# Designing a minibinder for a Methanomicrobiales plasmid stabilization system protein

The target is a plasmid stabilization system protein from Methanomicrobiales.

Target sequence: MPYEILIPRHVERQIRKIPKKTVSRILDDLEGFADCPDYQRYDVRRIVGSPKTAPRYRMRSGNYRVIFFILHDRLVIEVISIRRKKTGMEY

Starting binder: MSEKERKQDQLYEIMESVYESPDPEAQAEASLDLITATVGPREFLDFARVEKEFSARLYRRDEEARREVDAALDALIEVAERAVAAQ

The two are predicted to dock like this:
């Protein structure tokens, strides 16, 4: 059973500011990770300093970072935010 | 803010008011005057159809959110279609 990917309203609002073609590419990467949670393959890492009881993860996709929870018991990836990389980027 | 960006923000605000409503059909009907004042029913209908296709991609792995957004966009499409037919 594949993981669900939950995109809350506040994340949907962030997505509106991103070109639709770029969003599609980010979603392809996220769905790929959801289908096969291979951290190295999809450049997924636990965020340093996140609580051990509620760890947060970051996936890099192009110039964006997707921040999310992984709820293994429910087979859910819950997106927290999608943010543009700060380093190496022009405004 | 550009005029295009302002219009786009207004279109999304209309869409959002409907899917946050407990009665999407009633809210969509109540939105007709604003739709007309913003871009008109034809342009809004085109926007809503594009957004419905995009939301299908966006919520492909979230059936509950997909269902909620589809209901809202279907209500808005129906209102806009009737308004276009009445022109």
């Amino acid at each position: 059973m594949p993981y669900e990917i939950l995109i809350p309203r506040h994340v949907e609002r962030q997505i509106r500011k991103i070109p639709k073609k770029t969003v599609s590419r980010i979603l392809d990467d996220l769905e790929g990770f959801a289908d096969c949670p291979d951290y190295q393959r999809y450049d997924v890492r636990r965020i340093v300093g996140s609580p051990k009881t509620a760890p947060r993860y970051r996936m890099r996709s192009g110039n964006y970072r997707v921040i999310f929870f992984i709820l293994h018991d429910r087979l859910v990836i819950e997106v927290i935010s999608i943010r543009r990389k700060k380093t190496g980027m022009e405004y | 803010m550009s005029e295009k960006e302002r219009k786009q923000d207004q279109l999304y605000e209309i869409m959002e008011s409907v899917y946050e409503s407990p009665d999407p059909e009633a809210q969509a009907e109540a939105s007709l005057d604003l739709i007309t004042a913003t871009v008109g029913p034809r342009e809004f209908l085109d926007f809503a159809r594009v957004e419905k296709e995009f939301s299908a991609r966006l919520y492909r792995r979230d059936e509950e959110a997909r269902r909620e957004v589809d209901a809202a966009l279907d209500a808005l499409i129906e209102v806009a279609e009737r308004a276009v037919a009445a022109q």

The structures and binding effects below may be believable, but all are computed and none is measured.

## Helix 4 and the target-facing sides of helices 1 and 3

The binder replacement E63→P is predicted to be helpful, and this mutant becomes the current lead. The glutamate has no steady target contact, the proline only grazes target E4, and binder Y59 loses its hydrogen bond to target E12. These contacts don't explain the gain, though proline may stabilize the start of helix 4.

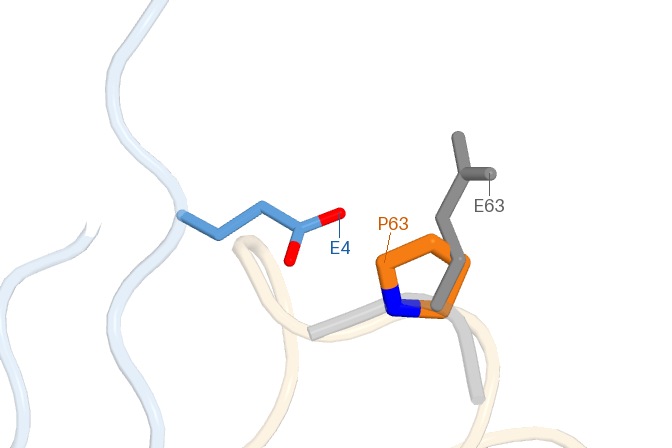
E63→P near target E4, with the old side chain in gray, the new one in orange and target residues in blue. Dashes in these pictures mark polar contacts in a single prediction; the text goes by what most predictions agree on, which may be fewer bonds.

Y12→W, in helix 1, ranks worse than the current lead. Both rings lie against target R16, but tryptophan lacks the tyrosine's hydrogen bond to target K20, and binder V50 also loses touch with K20. Contacts gained elsewhere apparently don't compensate.

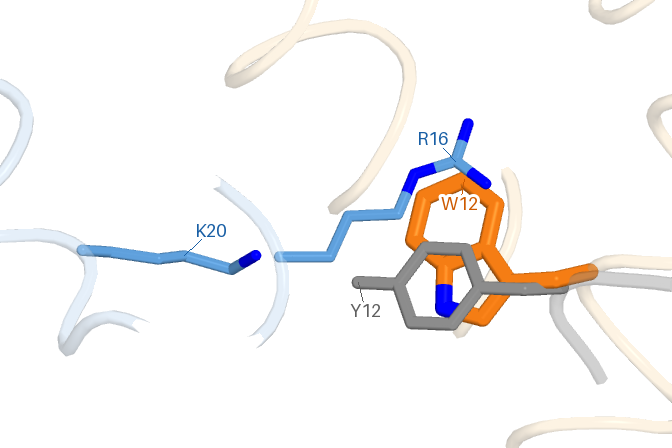
Y12→W with target R16 and K20.

With E51→F and F54→S together in helix 3, the binder is far less likely to bind, by the model, and has no reliable placement. In the lead, E51 pairs with target K20 while F54 rests against target I15, K20 and V23. The mutant gives up both a complementary charge and a large hydrophobic surface, and either could matter.

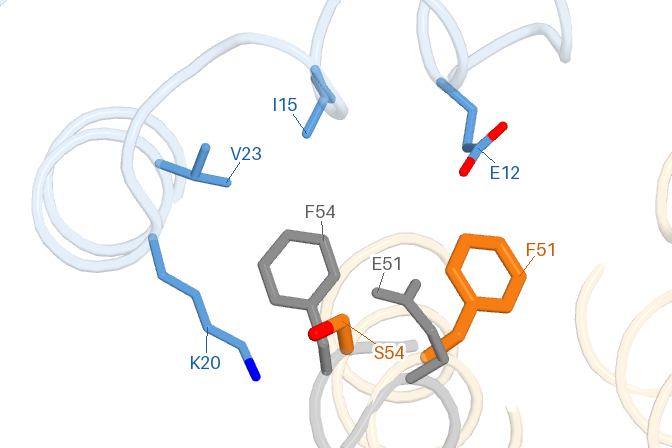
E51→F and F54→S with target E12, I15, K20 and V23.

The mutant combining E16→K in helix 1 and R57→K in helix 3 ranks far worse. Binder E16 forms salt bridges with target R13 and R16, whereas lysine puts a positive charge beside R13. At position 57, lysine keeps the bridge to target D28 but loses the arginine's bridge to E31 and its contact with L27. Both changes look unfavorable, but their shares can't be separated.

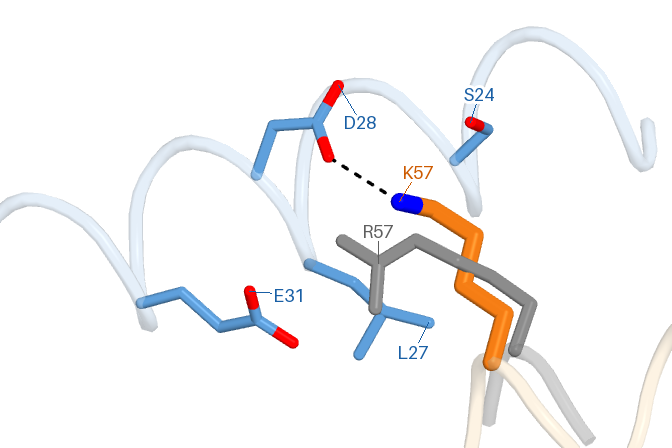
R57→K with target S24, L27, D28 and E31.

## The loop after helix 3 and the target's arginine patch

Pairing V50→I in helix 3 with R61→E in the following loop is predicted to be very harmful, and the model cannot settle on a complex. In the lead, V50 touches target K20. Binder R61 hydrogen-bonds to the backbone of target Y3, lies against E4, I5 and E31, and forms a salt bridge with D35, while its own backbone bonds to that of I5. Glutamate seems a poor match for these acidic surroundings, although isoleucine may contribute.

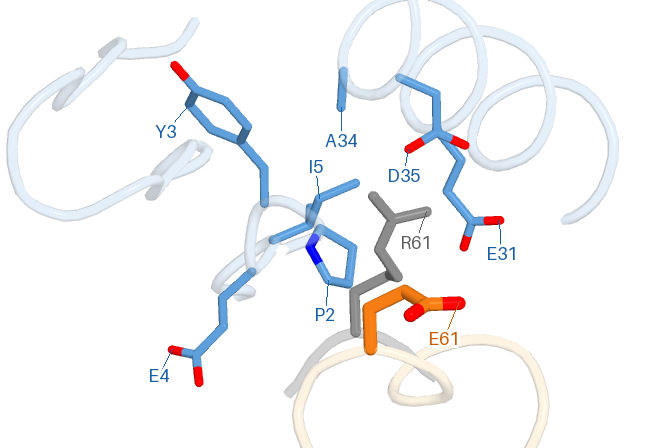
R61→E laid onto the earlier design's pose, with target P2, Y3, E4, I5, E31, A34 and D35.

E16→R on its own is predicted to bind more weakly. The glutamate's salt bridges to target R13 and R16 give way to a like-charge encounter with R13, and binder E20 loses its bridge to R13 too. Binder E51 picks up target R16, but the result still suggests that this patch prefers an acid at position 16.

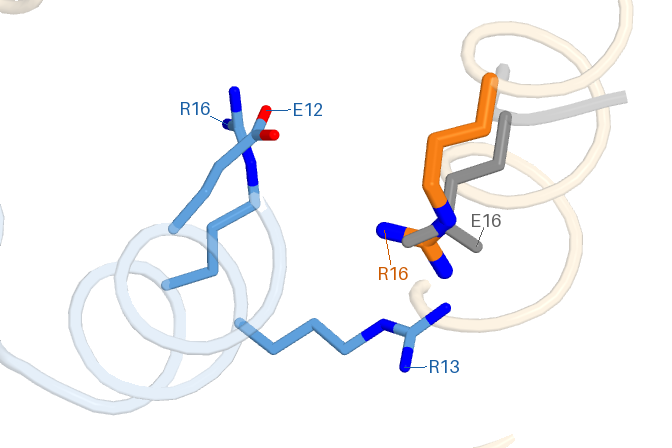
E16→R with target E12, R13 and R16.

Next, Y12→R together with D62→Q ranks worse. The new arginine still lies against target R16, but now brings a like charge and makes no hydrogen bond to target K20. In the loop, glutamine keeps the aspartate's contact with target L6 and adds a hydrogen bond to the backbone of I7. Repulsion at position 12 could outweigh that bond, though neither replacement is tested alone.

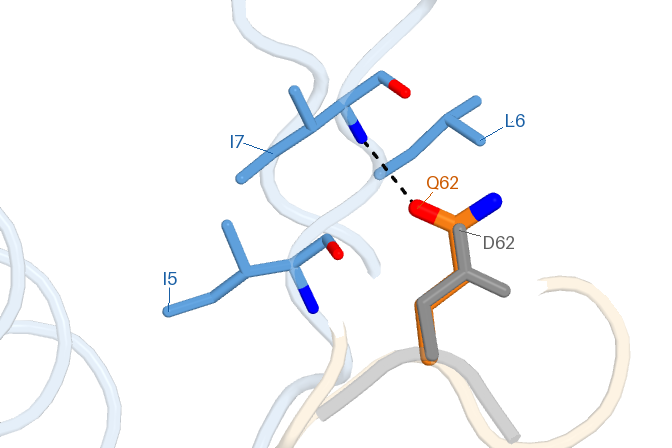
D62→Q with target I5, L6 and I7.

By the model, a mutant carrying E16→K and F54→Y is less likely to bind. Lysine again trades salt bridges for a like charge near target R13. Tyrosine contacts target R16 and K20, leaving the I15 and V23 that phenylalanine covers, perhaps because its hydroxyl suits that greasy surface poorly. The charge reversal might account for the loss by itself.

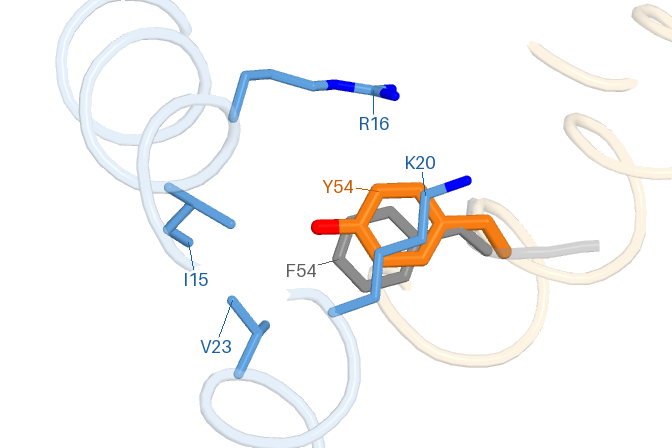
F54→Y with target I15, R16, K20 and V23.

R61→N is predicted to be harmless, with no clear gain, so the current lead stays. Asparagine loses the arginine's links to target Y3, E31 and D35, but still touches E4 and hydrogen-bonds to the backbone of I5. The D35 salt bridge thus seems dispensable here, possibly because the loop keeps a hold on the target's strand.

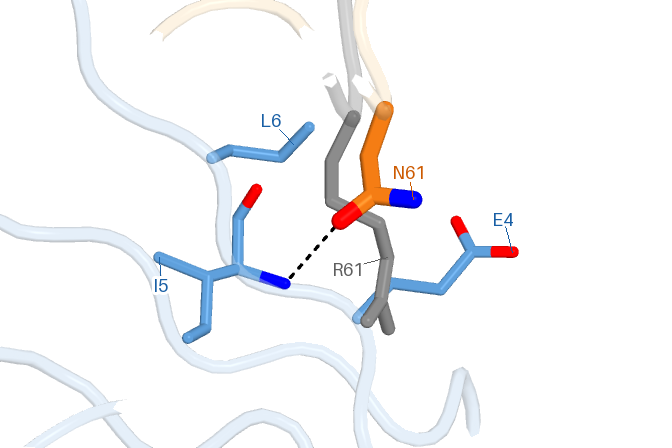
R61→N with target E4, I5 and L6, the old binder laid onto the new pose.

## Helix 1, the outskirts of the interface and the loop

The combination of E16→D and E43→A ranks better and becomes the current lead. Aspartate keeps the salt bridges to target R13 and R16, without the glutamate's packing against R16 or, in this model, its closeness to target E12. Position 43, in helix 3, has no steady target contact either way. The shorter acid may fit better, but the credit belongs to the pair. Binder Y12 loses its hydrogen bond to target K20, so that bond is evidently optional.

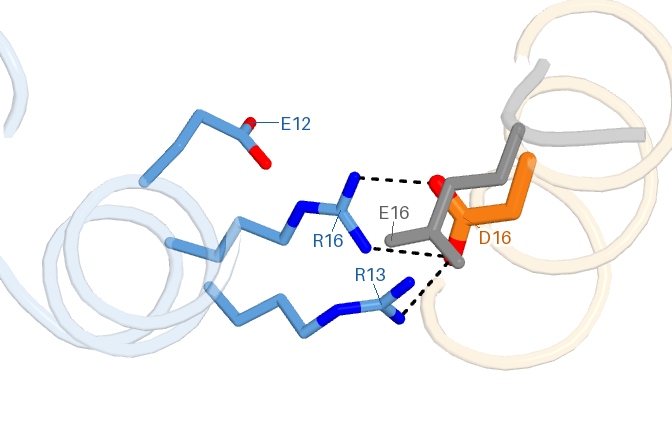
E16→D with target E12, R13 and R16.

M15→V plus R61→E is predicted to bind much more weakly. Methionine, in helix 1, only brushes target E12 and R16, and valine makes no steady contact. Glutamate 61 sits against the like-charged target E4, with no bonds to the Y3 or I5 backbone and no bridge to D35. This repeats the earlier result with a different partner, which points toward the glutamate without isolating it.

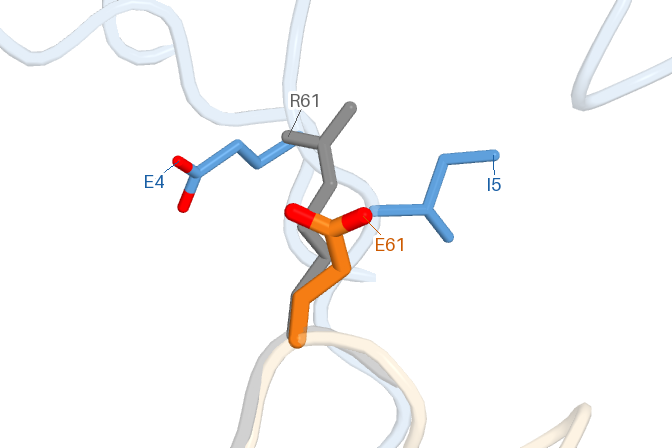
R61→E with target E4 and I5, the old binder laid onto the new pose.

Adding S17→R in helix 1 and A48→M in helix 3 is predicted to be helpful, and both carry forward in the current lead. Neither position steadily touches the target, before or after. Elsewhere, binder Y59 gains contact with target I7, while binder D62 comes near the like-charged target E4. The contacts offer no clear explanation, and the effect may act through the binder's own fold.

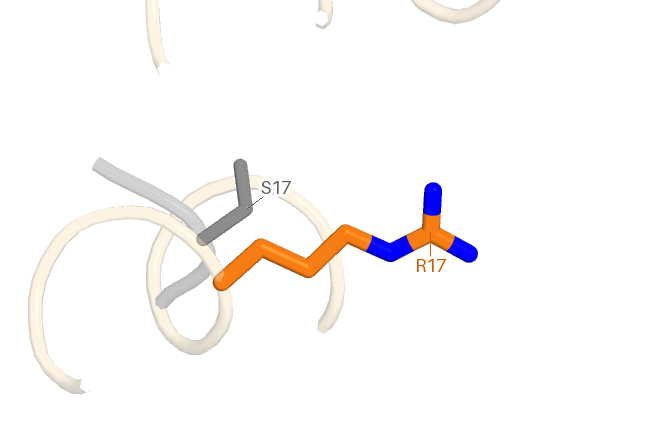
S17→R, with no target residue close enough to be drawn.

The mutant with D16→V and R61→Q ranks far worse and yields no trustworthy pose. Valine cannot make the aspartate's salt bridges to target R13 and R16, and glutamine lacks the charge that pairs arginine with target D35. Since neutral asparagine is tolerated at 61 in an earlier lead, losing the acid at 16 is a reasonable suspect, but glutamine isn't cleared.

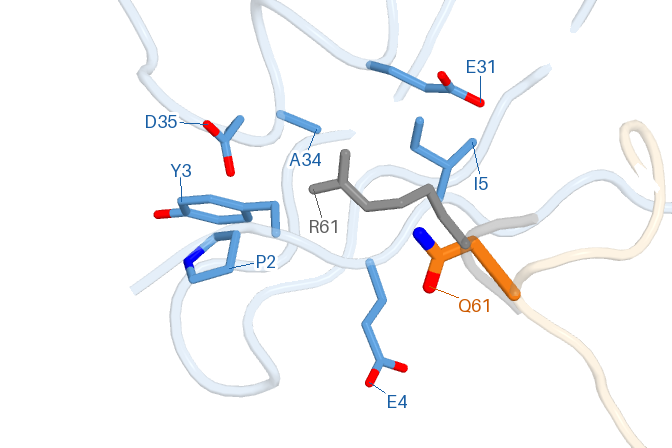
R61→Q with target P2, Y3, E4, I5, E31, A34 and D35.

## Where helix 3 meets the loop

Taken alone, R61→V makes the binder much less likely to bind, by the model. Valine touches target E4 and L6, but loses the bridge to D35 and the hydrogen bonds to the Y3 and I5 backbone. Asparagine also lacks the bridge yet keeps a bond to I5, which suggests that attachment to the strand matters more than positive charge.

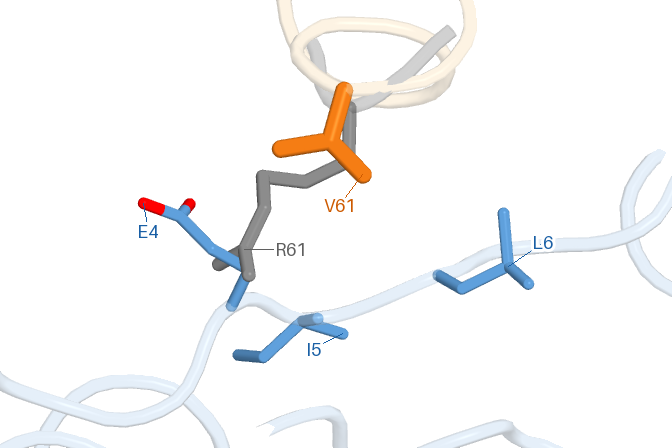
R61→V with target E4, I5 and L6, the old binder laid onto the new pose.

One position earlier in the loop, R60→K ranks about the same as the current lead and is not kept. Lysine makes the same salt bridge with target E31 as arginine, so either positive side chain seems to serve.

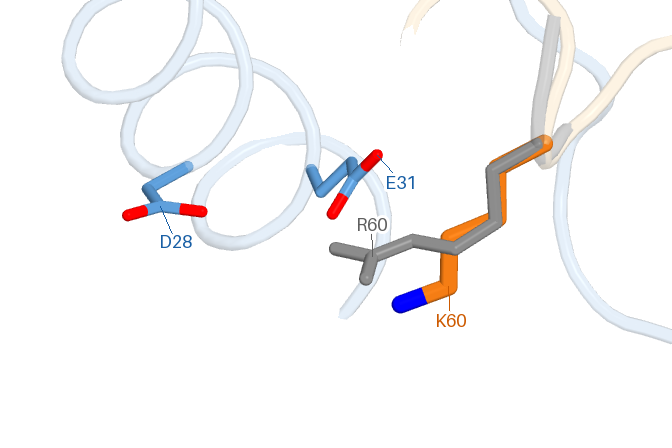
R60→K with target D28 and E31.

For R57→Y, the prediction is weaker binding. Tyrosine keeps contact with target L27, lies against S24, and hydrogen-bonds to D28 and the S24 backbone. However, the arginine's salt bridges to target D28 and E31 are gone. A neutral ring appears to be an inadequate substitute beside these acids, even with binder R61 now bridging to E31.

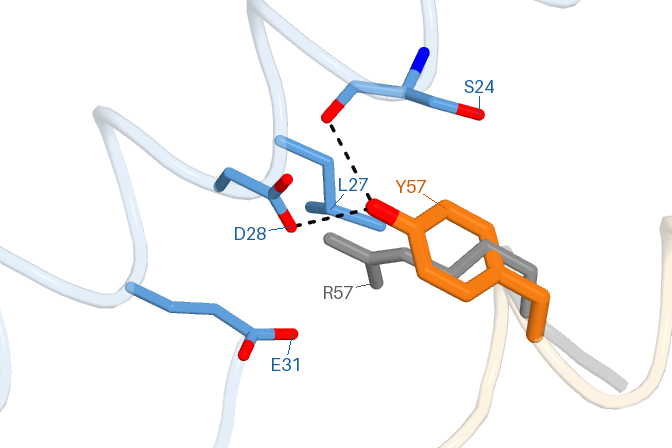
R57→Y with target S24, L27, D28 and E31.

Y59→D, at the end of helix 3, is predicted to be very harmful. The tyrosine rests against target I7, whereas aspartate loses that contact and places a negative charge near target E4. The binder shifts, and its R61 loses the hydrogen bonds to the Y3 and I5 backbone. Lost packing and repulsion plausibly combine to loosen the loop from the strand.

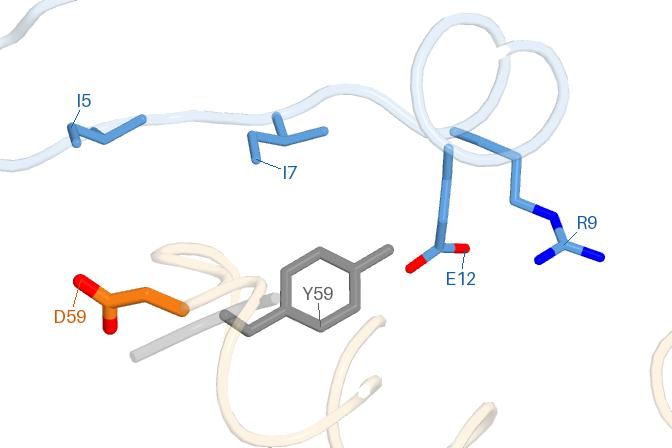
Y59→D with target I5, I7, R9 and E12.

## The whole interface

The best design carries E16→D, S17→R, E43→A, A48→M and E63→P. It ranks far better than the starting binder, and its modelled interface is confident.

Final binder: MSEKERKQDQLYEIMDRVYESPDPEAQAEASLDLITATVGPRAFLDFMRVEKEFSARLYRRDPEARREVDAALDALIEVAERAVAAQ

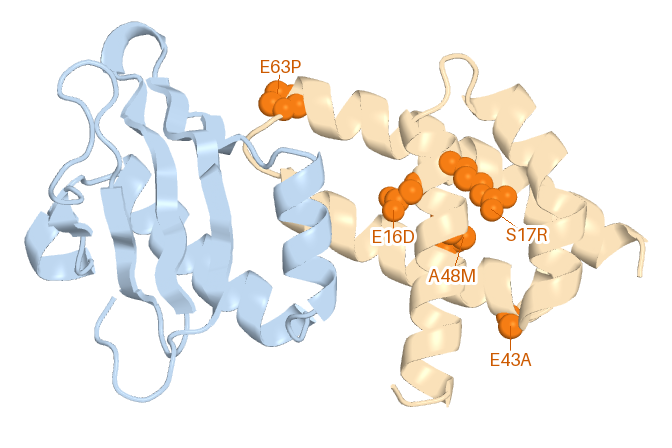
The final complex, with the target in pale blue, the binder in pale orange and side chains that differ from the start as orange spheres.

Along helix 1, the predictions favor acids facing the target's arginines: binder D16 pairs with target R13 and R16, and binder E20 with R13. Avoid a positive charge at 16. Position 12 does better with tyrosine than tryptophan, and arginine there is suspect.

In helix 3, the predictions favor keeping binder F54 against target I15, K20 and V23, with binder E51 pairing with K20, though both are only changed in combinations. Binder L58 and Y59 cover target I7, and aspartate at 59 is a poor choice. Target D28 and E31 call for positive partners, preferably arginine at binder position 57 and either arginine or lysine at 60.

At binder position 61, the model favors a residue that preserves hydrogen bonding to the backbone of target I5, as arginine and asparagine do. Avoid valine and probably glutamate. Positions with little or no target contact also deserve attention, since every predicted improvement here includes at least one.